The target was a DUF3836 domain-containing protein from Bacteroidaceae.

Target sequence: MKTMNVFKALAFAALTLVSILNTQALAQENFITNEEVKNNLVVSKTIYKQDGNYLYNHLHYEFAYDDQNRLVSKTATKWDGTADKWVPYFQMTYRYEVGEVVMSYALWNEADQSYNKDVKQTIYELDKDNVPVACRQATEAPALMAERR

Starting minibinder sequence: MKIIIDLEGLSLPQRLDIYFQLEDFAKENPDMKFKYSIKKNTVEVIFDNDNIDEIQEILAEIL

Predicted starting complex, target first:
Amino acid sequence: MKTMNVFKALAFAALTLVSILNTQALAQENFITNEEVKNNLVVSKTIYKQDGNYLYNHLHYEFAYDDQNRLVSKTATKWDGTADKWVPYFQMTYRYEVGEVVMSYALWNEADQSYNKDVKQTIYELDKDNVPVACRQATEAPALMAERR
Amino acid sequence: MKIIIDLEGLSLPQRLDIYFQLEDFAKENPDMKFKYSIKKNTVEVIFDNDNIDEIQEILAEIL
């Protein structure tokens, strides 16, 4: 198995005249991402906040895949600067159905030391180009995904 | 203010993660003037300039 680390800088470029000036003044803070890649699949991602010459821990994701190389889980930890450690944050899971993807989002419960159980599942209906055209909770009617508010 | 997110090269689960996080953010902030539009290879995010810091943070978390 070949392991590769890829660093990416994320700088937001807002391209409106007035907003660009205000955004640049407020957005001197940048985000730096390190991705670990195995067999052309991203297996982990660490996000840092950059403030001048200093990098601060922020978020870390671990990705798991099925035998068809489809993403089946994203496990998030966040940096607790007070405790100086990574702590569990949330877990997303994905199950693939014909024309649909079923996604679960579970926050970490510190009191239980486990992810919340019995979370509602979101079902995304996909068109032929794999664009979500509707979503629903497991017990609700689909909602439009293409435009919001 | 408008930000255009280029989805080219992203896998389906990566795209869905973006859509879900934007929808969750919208649900958690119902008073914010914020909307997004999903196209085949882009997502357009439209928001009030007063919210630029919050929008940049959520985008950095999901991108």

All structures here were modeled, so every effect on binding is a prediction rather than a measurement.

## Mutant 1

L12→F and I38→H changed a leucine in the binder's first helix that lay against target L126 and N130, and a strand residue that grazed target V131. Predicted affinity decreased sharply from the starting design, which remained the reference. No reliable binding pose emerged to show which substitution was responsible.

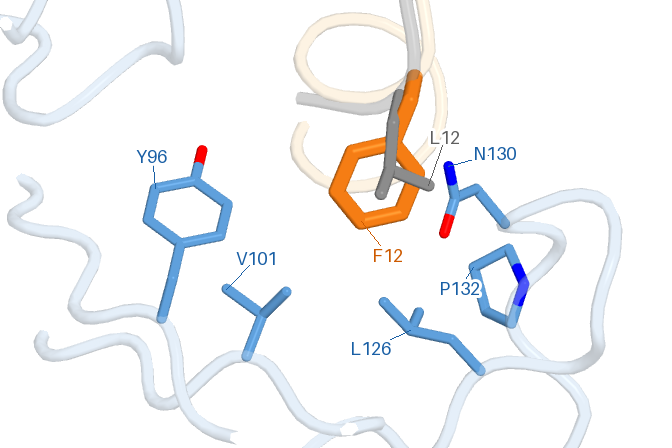
L12→F near target V101, L126 and N130, with the old side chain gray, the new one orange and target residues blue. The close-ups each come from a single predicted structure, whose polar contacts are dashed; a bond that most other predictions lack is treated as absent in the text.

## Mutant 2

The substitutions were Y19→I, K33→I, F34→K and L59→I. Binder Y19 in helix 1 had touched target P132, and L59 in helix 2 had touched target F12; the other two had no lasting target contact. Together they were predicted to destabilize the complex. The binder could not be placed with confidence, leaving the cause open.

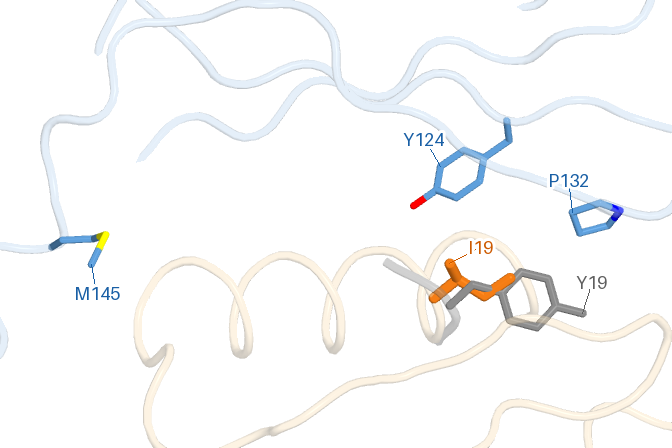
Y19→I beside target Y124 and P132.

## Mutant 3

In helix 1, P13→L replaced a proline resting on target L71 and Y96, while F20→W enlarged a ring seated on target M92, M103 and Y105. A large decrease in predicted affinity followed, with no dependable pose. Both new residues were hydrophobic but bigger, so crowding at either site was a possible cause.

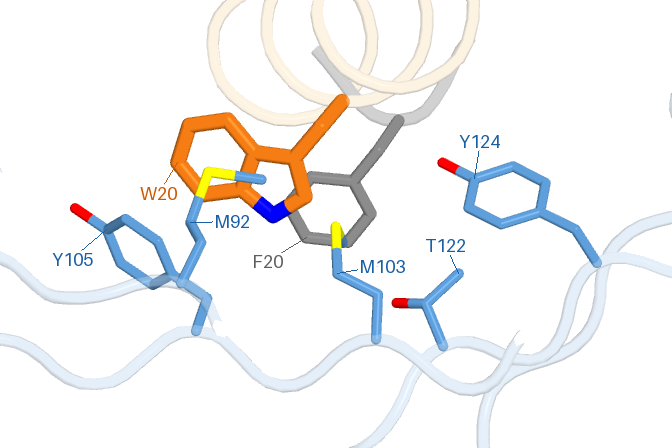
F20→W among target M92, M103 and Y105.

## Mutant 4

L16→E, P30→L and A60→H came together. Binder L16 had packed against target V101 and Y124, and A60 against target F31, while the loop proline had no stable partner. The mutant was predicted to destabilize the complex severely. Its pose was unresolved, but burying a carboxylate in the hydrophobic patch around binder position 16 would probably be costly.

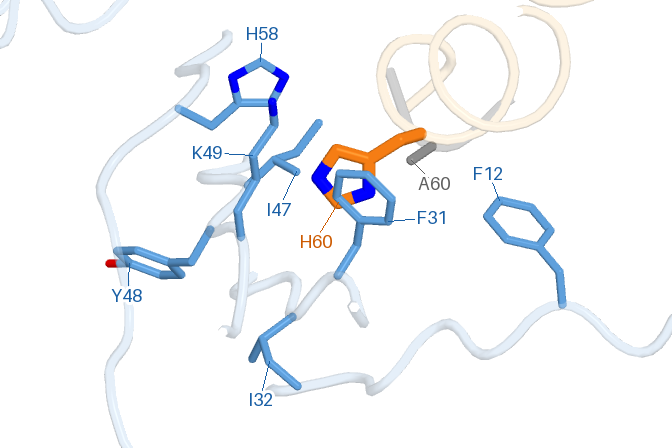
A60→H laid onto the reference pose, near target F31 and I47.

## Mutant 5

L16→S shortened the same leucine facing target V101 and Y124, and N49→E altered a loop residue without steady target contact. Predicted affinity decreased, and no convincing pose was found. Serine offers little nonpolar surface, making lost packing the likelier explanation.

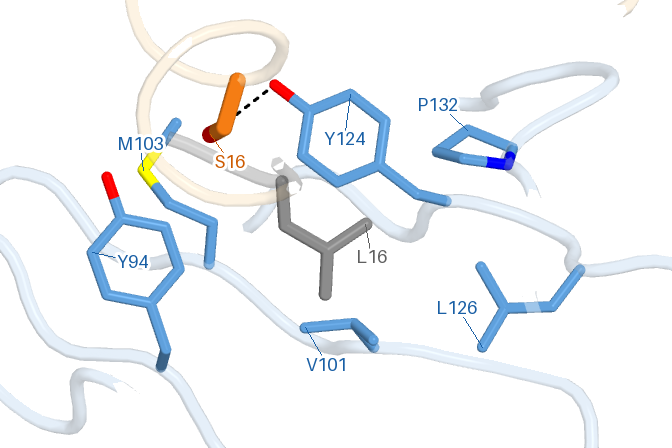
L16→S facing target V101, M103 and Y124.

## Mutant 6

This mutant combined M1→F, K40→Y and A60→E. Binder M1 had brushed target T23, loop residue K40 had touched target V131 and formed a salt bridge with D129, and binder A60 had met target F31. Predicted affinity decreased greatly, and the pose became uncertain. Removing a paired positive charge or placing an acid against an aromatic ring could each have contributed.

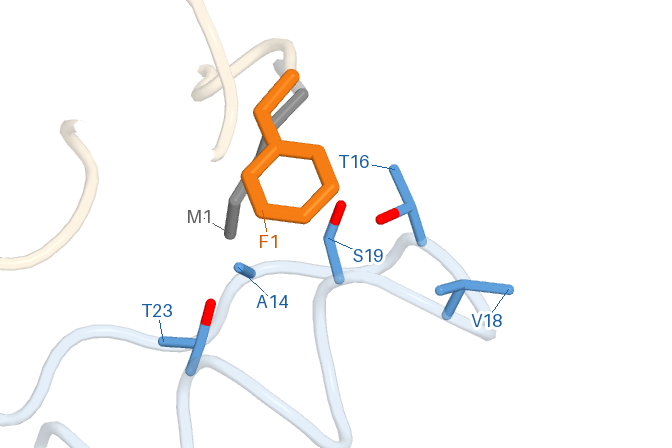
M1→F laid onto the reference pose, near target V18 and T23.

## Mutant 7

M1→H and S37→I changed strand residues with little or no target contact, while D17→I replaced a helix 1 aspartate that touched target M92 and paired with K74. The set was predicted to destabilize the complex strongly. No trustworthy pose remained; one plausible reason was that isoleucine cannot form the salt bridge.

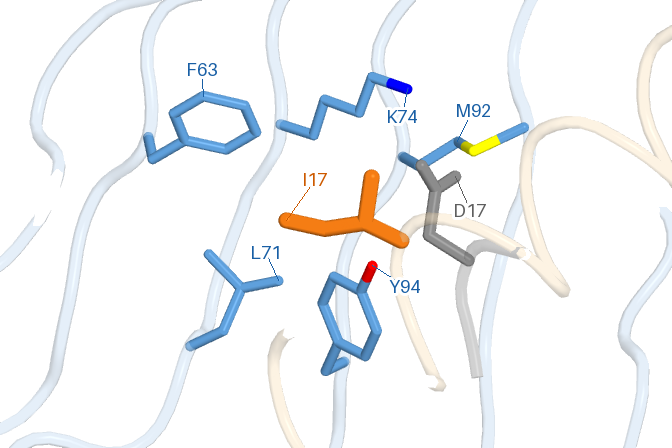
D17→I next to target K74 and M92.

## Mutant 8

L16→I reshaped the side chain lying on target V101 and Y124, and K39→R changed a strand lysine with no regular partner. Predicted affinity increased, and this mutant became the reference.

Binder I16 kept both contacts and added target M103, whereas R39 only grazed target E147. In the shifted pose, binder L12 traded target N130 for V101 and P132. Isoleucine, branched closer to the backbone, may have fitted the hydrophobic patch better, although neither substitution was tested alone.

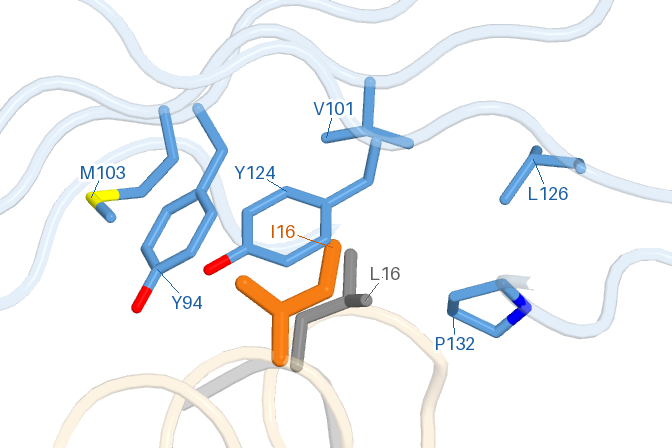
L16→I among target V101, M103 and Y124.

## Mutant 9

I38→L altered a strand residue skimming the target's C-terminal tail. In helix 2, Q56→Y replaced a hydrogen-bond partner of target N30, and E61→M a residue lying on target L59. The three were predicted to destabilize the complex.

The binder moved, and its M61 retained target L59 and made a backbone hydrogen bond with Y61. Binder L38 had no steady contact and Y56 merely brushed target L26, so losing the glutamine's hydrogen bond may have mattered.

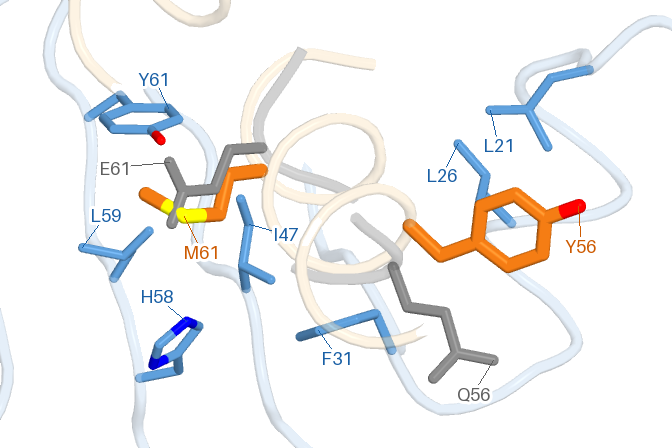
E61→M and Q56→Y with target L26, L59 and Y61.

## Mutant 10

The substitutions were K35→Y, L59→V, A60→I and L63→V. Binder K35 had grazed target R149, binder L59 lacked a steady partner, A60 touched target F31, and L63 made a backbone hydrogen bond with target K45. Predicted affinity was essentially unchanged, and the reference was kept.

Despite a shift in pose, positions 60 and 63 held their contacts, and binder V59 reached target F12. Position 60 apparently had room for a larger aliphatic group.

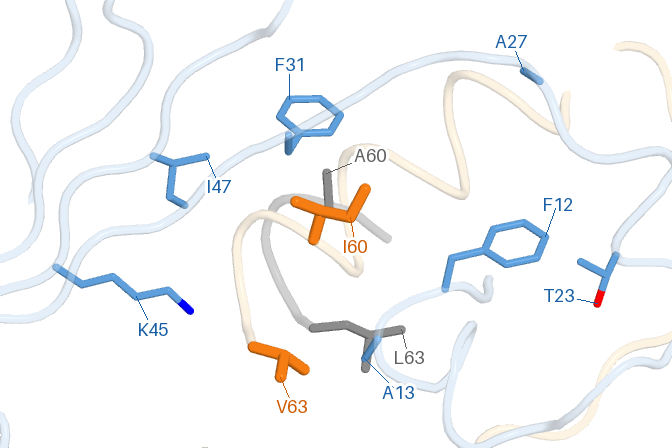
A60→I and L63→V near target F31, K45 and I47.

## Mutant 11

K2→R changed a strand residue with no persistent target contact, and D53→E lengthened a helix 2 acid that just reached target N30. The pair was predicted to stabilize the complex and was carried forward.

Binder E53 lay against target F31 and formed a salt bridge with K49, while R2 stayed unengaged. As the pose adjusted, binder Q56 gained packing with target N30 and F31, and binder Y19 with target Y124. The extra methylene probably let the acid reach the lysine, though an effect of R2 was not excluded.

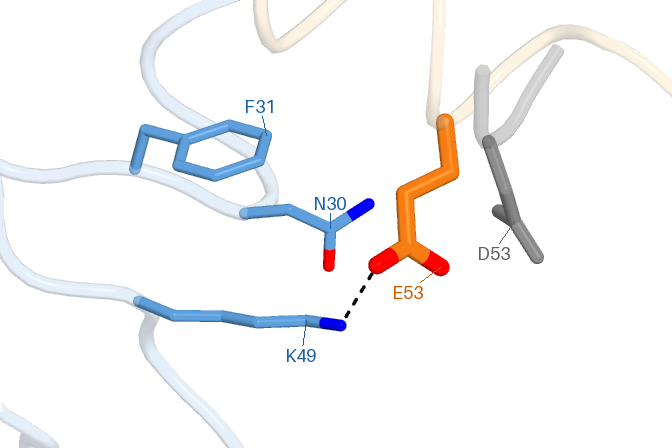
D53→E beside target N30, F31 and K49.

## Mutant 12

K40→R was paired with E61→M. Binder K40 had formed salt bridges with target D127 and D129 and touched V131; binder E61 had contacted target K45, I47, L59 and Y61. Predicted affinity stayed about level, so neither was adopted here.

Arginine preserved the lysine's interactions, as suited an acidic loop. Methionine still packed against target L59 and Y61 but lacked the glutamate's hydrogen bonds, suggesting those were dispensable in this combination.

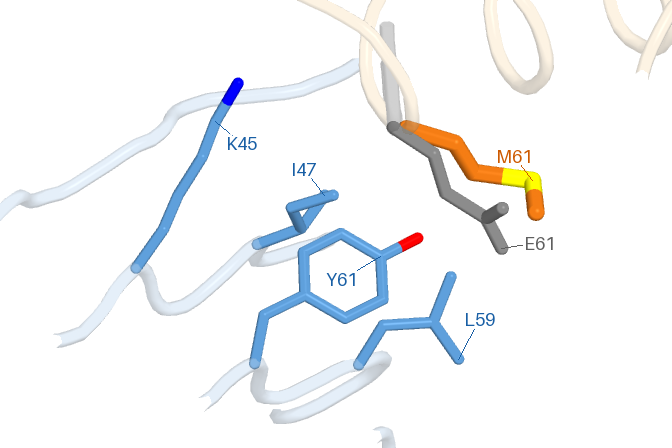
E61→M near target K45, L59 and Y61.

## Mutant 13

L12→W, E57→K, E61→I and L63→A spanned both helices and the binder's terminus. Binder L12 had touched target V101, L126 and P132, and E57 had met target F31 and hydrogen-bonded to H58. Binder E61 had lain among target K45, I47, L59 and Y61, and L63 against target T23 and Q24.

Predicted affinity decreased steeply, with no credible pose. Bulk at position 12 and charge reversal at 57 were both plausible causes.

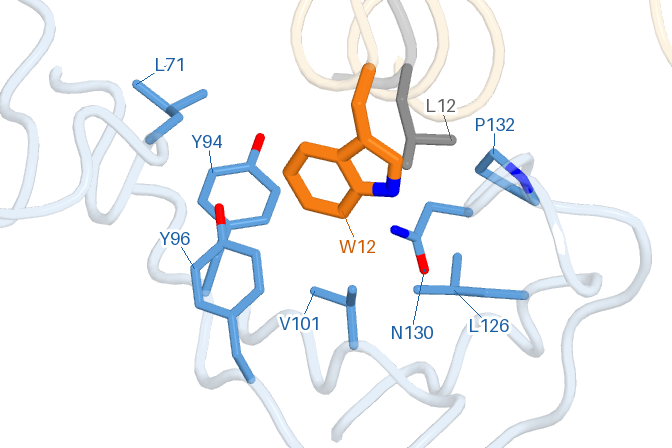
L12→W facing target V101, L126 and P132.

## Mutant 14

E53→M and E57→D changed two glutamates that touched target F31, the first also pairing with target K49 and the second bonding to H58. The result was a decrease in predicted affinity.

The pose shifted, leaving binder M53 in faint contact with target Q28. Binder D57 took over the salt bridge to target K49 but sat near the like charge of E29. Repulsion and lost packing on the phenylalanine may have outweighed the replacement bridge.

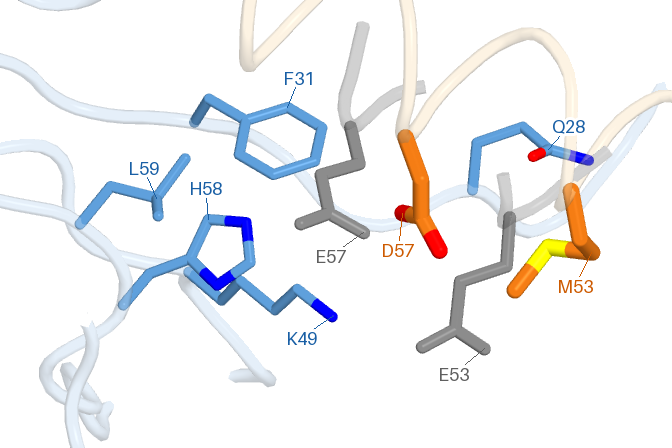
E57→D and E53→M with target F31, K49 and H58.

## Mutant 15

D17→S and E53→Y replaced the acids paired with target K74 and K49, respectively. This mutant was predicted to destabilize the complex. In an altered pose, binder S17 hydrogen-bonded to target K74, while Y53 lay on target L26 instead of F31. Neutral groups seemed to compensate poorly for the two salt bridges, though the separate costs were unknown.

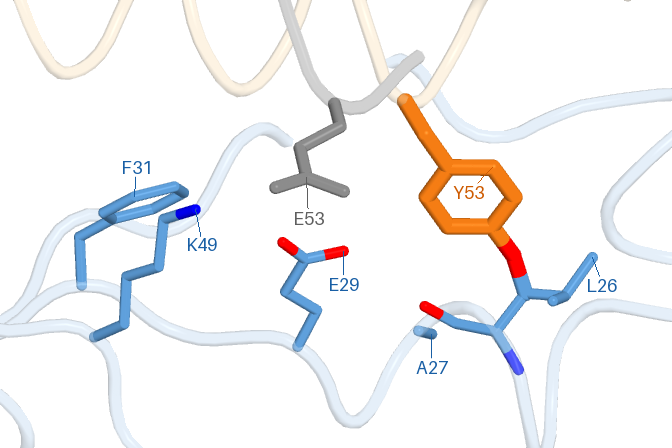
E53→Y near target L26, F31 and K49.

## Mutant 16

I3→S changed a strand residue touching target T23. Q56→W replaced a glutamine that hydrogen-bonded to target E29, N30 and the L26 backbone and also touched A27 and F31. Predicted affinity decreased substantially.

Binder S3 lost steady contact, W56 settled on target L21, and in the displaced pose binder E53 left target F31 and K49. The bulky indole probably could not reproduce the glutamine's polar network.

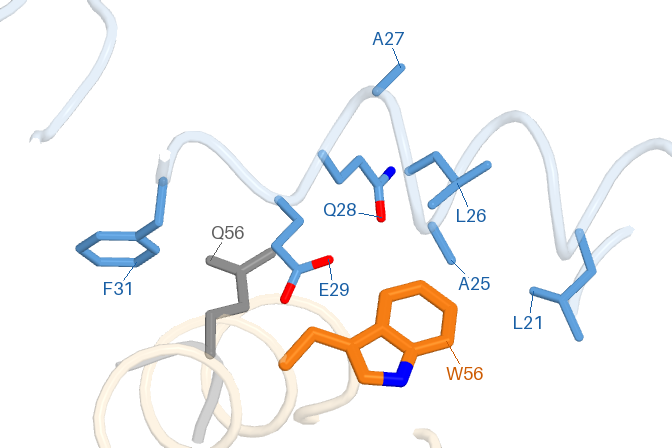
Q56→W with target L21, L26, E29 and F31.

## Mutant 17

Y19→Q, K40→R and T42→S were combined. Binder Y19 had rested on target Y124 and P132, K40 had paired with target D127 and D129, and T42 had no regular partner. Predicted affinity increased, and all three entered the reference.

Binder Q19 kept target Y124, R40 kept both salt bridges, and S42 remained unengaged. Binder A60 gained target I47, but these modest differences did not clearly explain the gain.

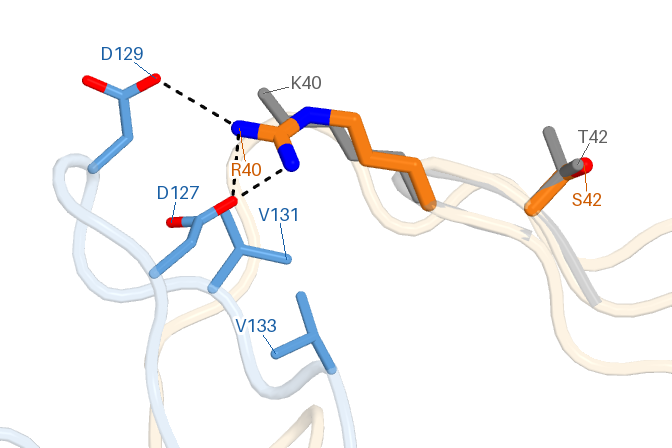
K40→R and T42→S with target D127, D129 and V131.

## Mutant 18

The substitutions were D24→K in helix 1 and I52→A, E61→M and I62→A in helix 2. Binder D24 had no lasting contact, I52 touched target L26, E61 met target K45, I47, L59 and Y61, and binder I62 grazed target K45. The combination was predicted to stabilize the complex and became the reference.

With the binder repositioned, K24 reached target Y105 and A52 met target F12, while binder A62 hardly engaged. Binder M61 packed against target L59 and F90 and made backbone hydrogen bonds with Y61 and K74. The new aromatic contacts may have helped, but E61→M had appeared in earlier mutants without a gain and could not take sole credit.

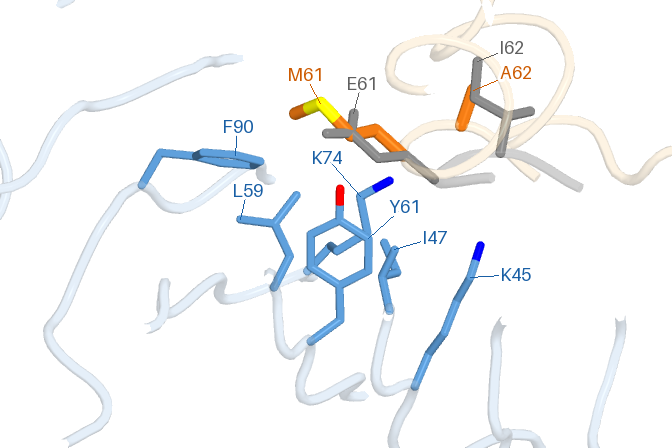
E61→M and I62→A among target L59, Y61, K74 and F90.

## Mutant 19

I3→T, L12→F, I16→G and Q56→R all altered contacting residues. Binder I3 had touched target F12, and Q56 target F12 and F31. Binder L12 and I16 had together covered target V101, Y124, L126 and P132. Predicted affinity decreased sharply.

The pose moved, and binder T3 disengaged while G16 made only glancing contacts. Binder F12 still packed against the patch, and R56 touched target F31 and bonded to N30. Losing the two isoleucines' packing was a likely cause, and glycine may also have weakened helix 1.

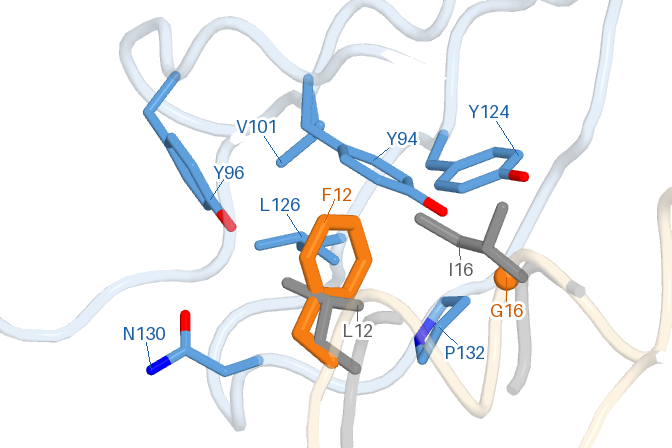
L12→F and I16→G near target V101, Y124, L126 and P132.

## What the predictions favored

Mutant 18 was the best design, with a predicted affinity far above that of the start. It carried K2→R, L16→I, Y19→Q, D24→K, K39→R, K40→R, T42→S, I52→A, D53→E, E61→M and I62→A.

Final sequence: MRIIIDLEGLSLPQRIDIQFQLEKFAKENPDMKFKYSIRRNSVEVIFDNDNAEEIQEILAMAL

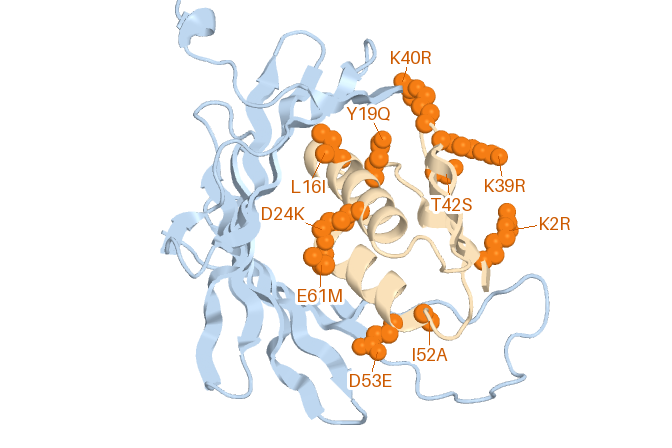
The final complex, with the target pale blue, the binder pale orange and side chains that differ from the start as orange spheres.

On binder helix 1, the predictions favored leucine at 12 and isoleucine at 16 against target V101, Y124, L126 and P132. Binder P13 and F20 were retained, the latter covering target M92, M103 and Y105. Favored charge pairs joined binder D17 to target K74, binder E53 to target K49, and arginine or lysine at 40 to target D127 and D129. On helix 2, glutamine at 56, glutamate at 57 and an aliphatic residue at 60 suited the surface around target F31, while methionine at 61 fitted against target L59 and F90.

The predictions disfavored mutants with aromatics at binder position 12, polar residues or glycine at 16, larger residues at 56, or histidine or glutamate at 60. They also went against enlarging 13 and 20 together or removing the charge at 17, 40 or 53. Every mutant carried several substitutions, so each of these preferences remained an inference from combinations.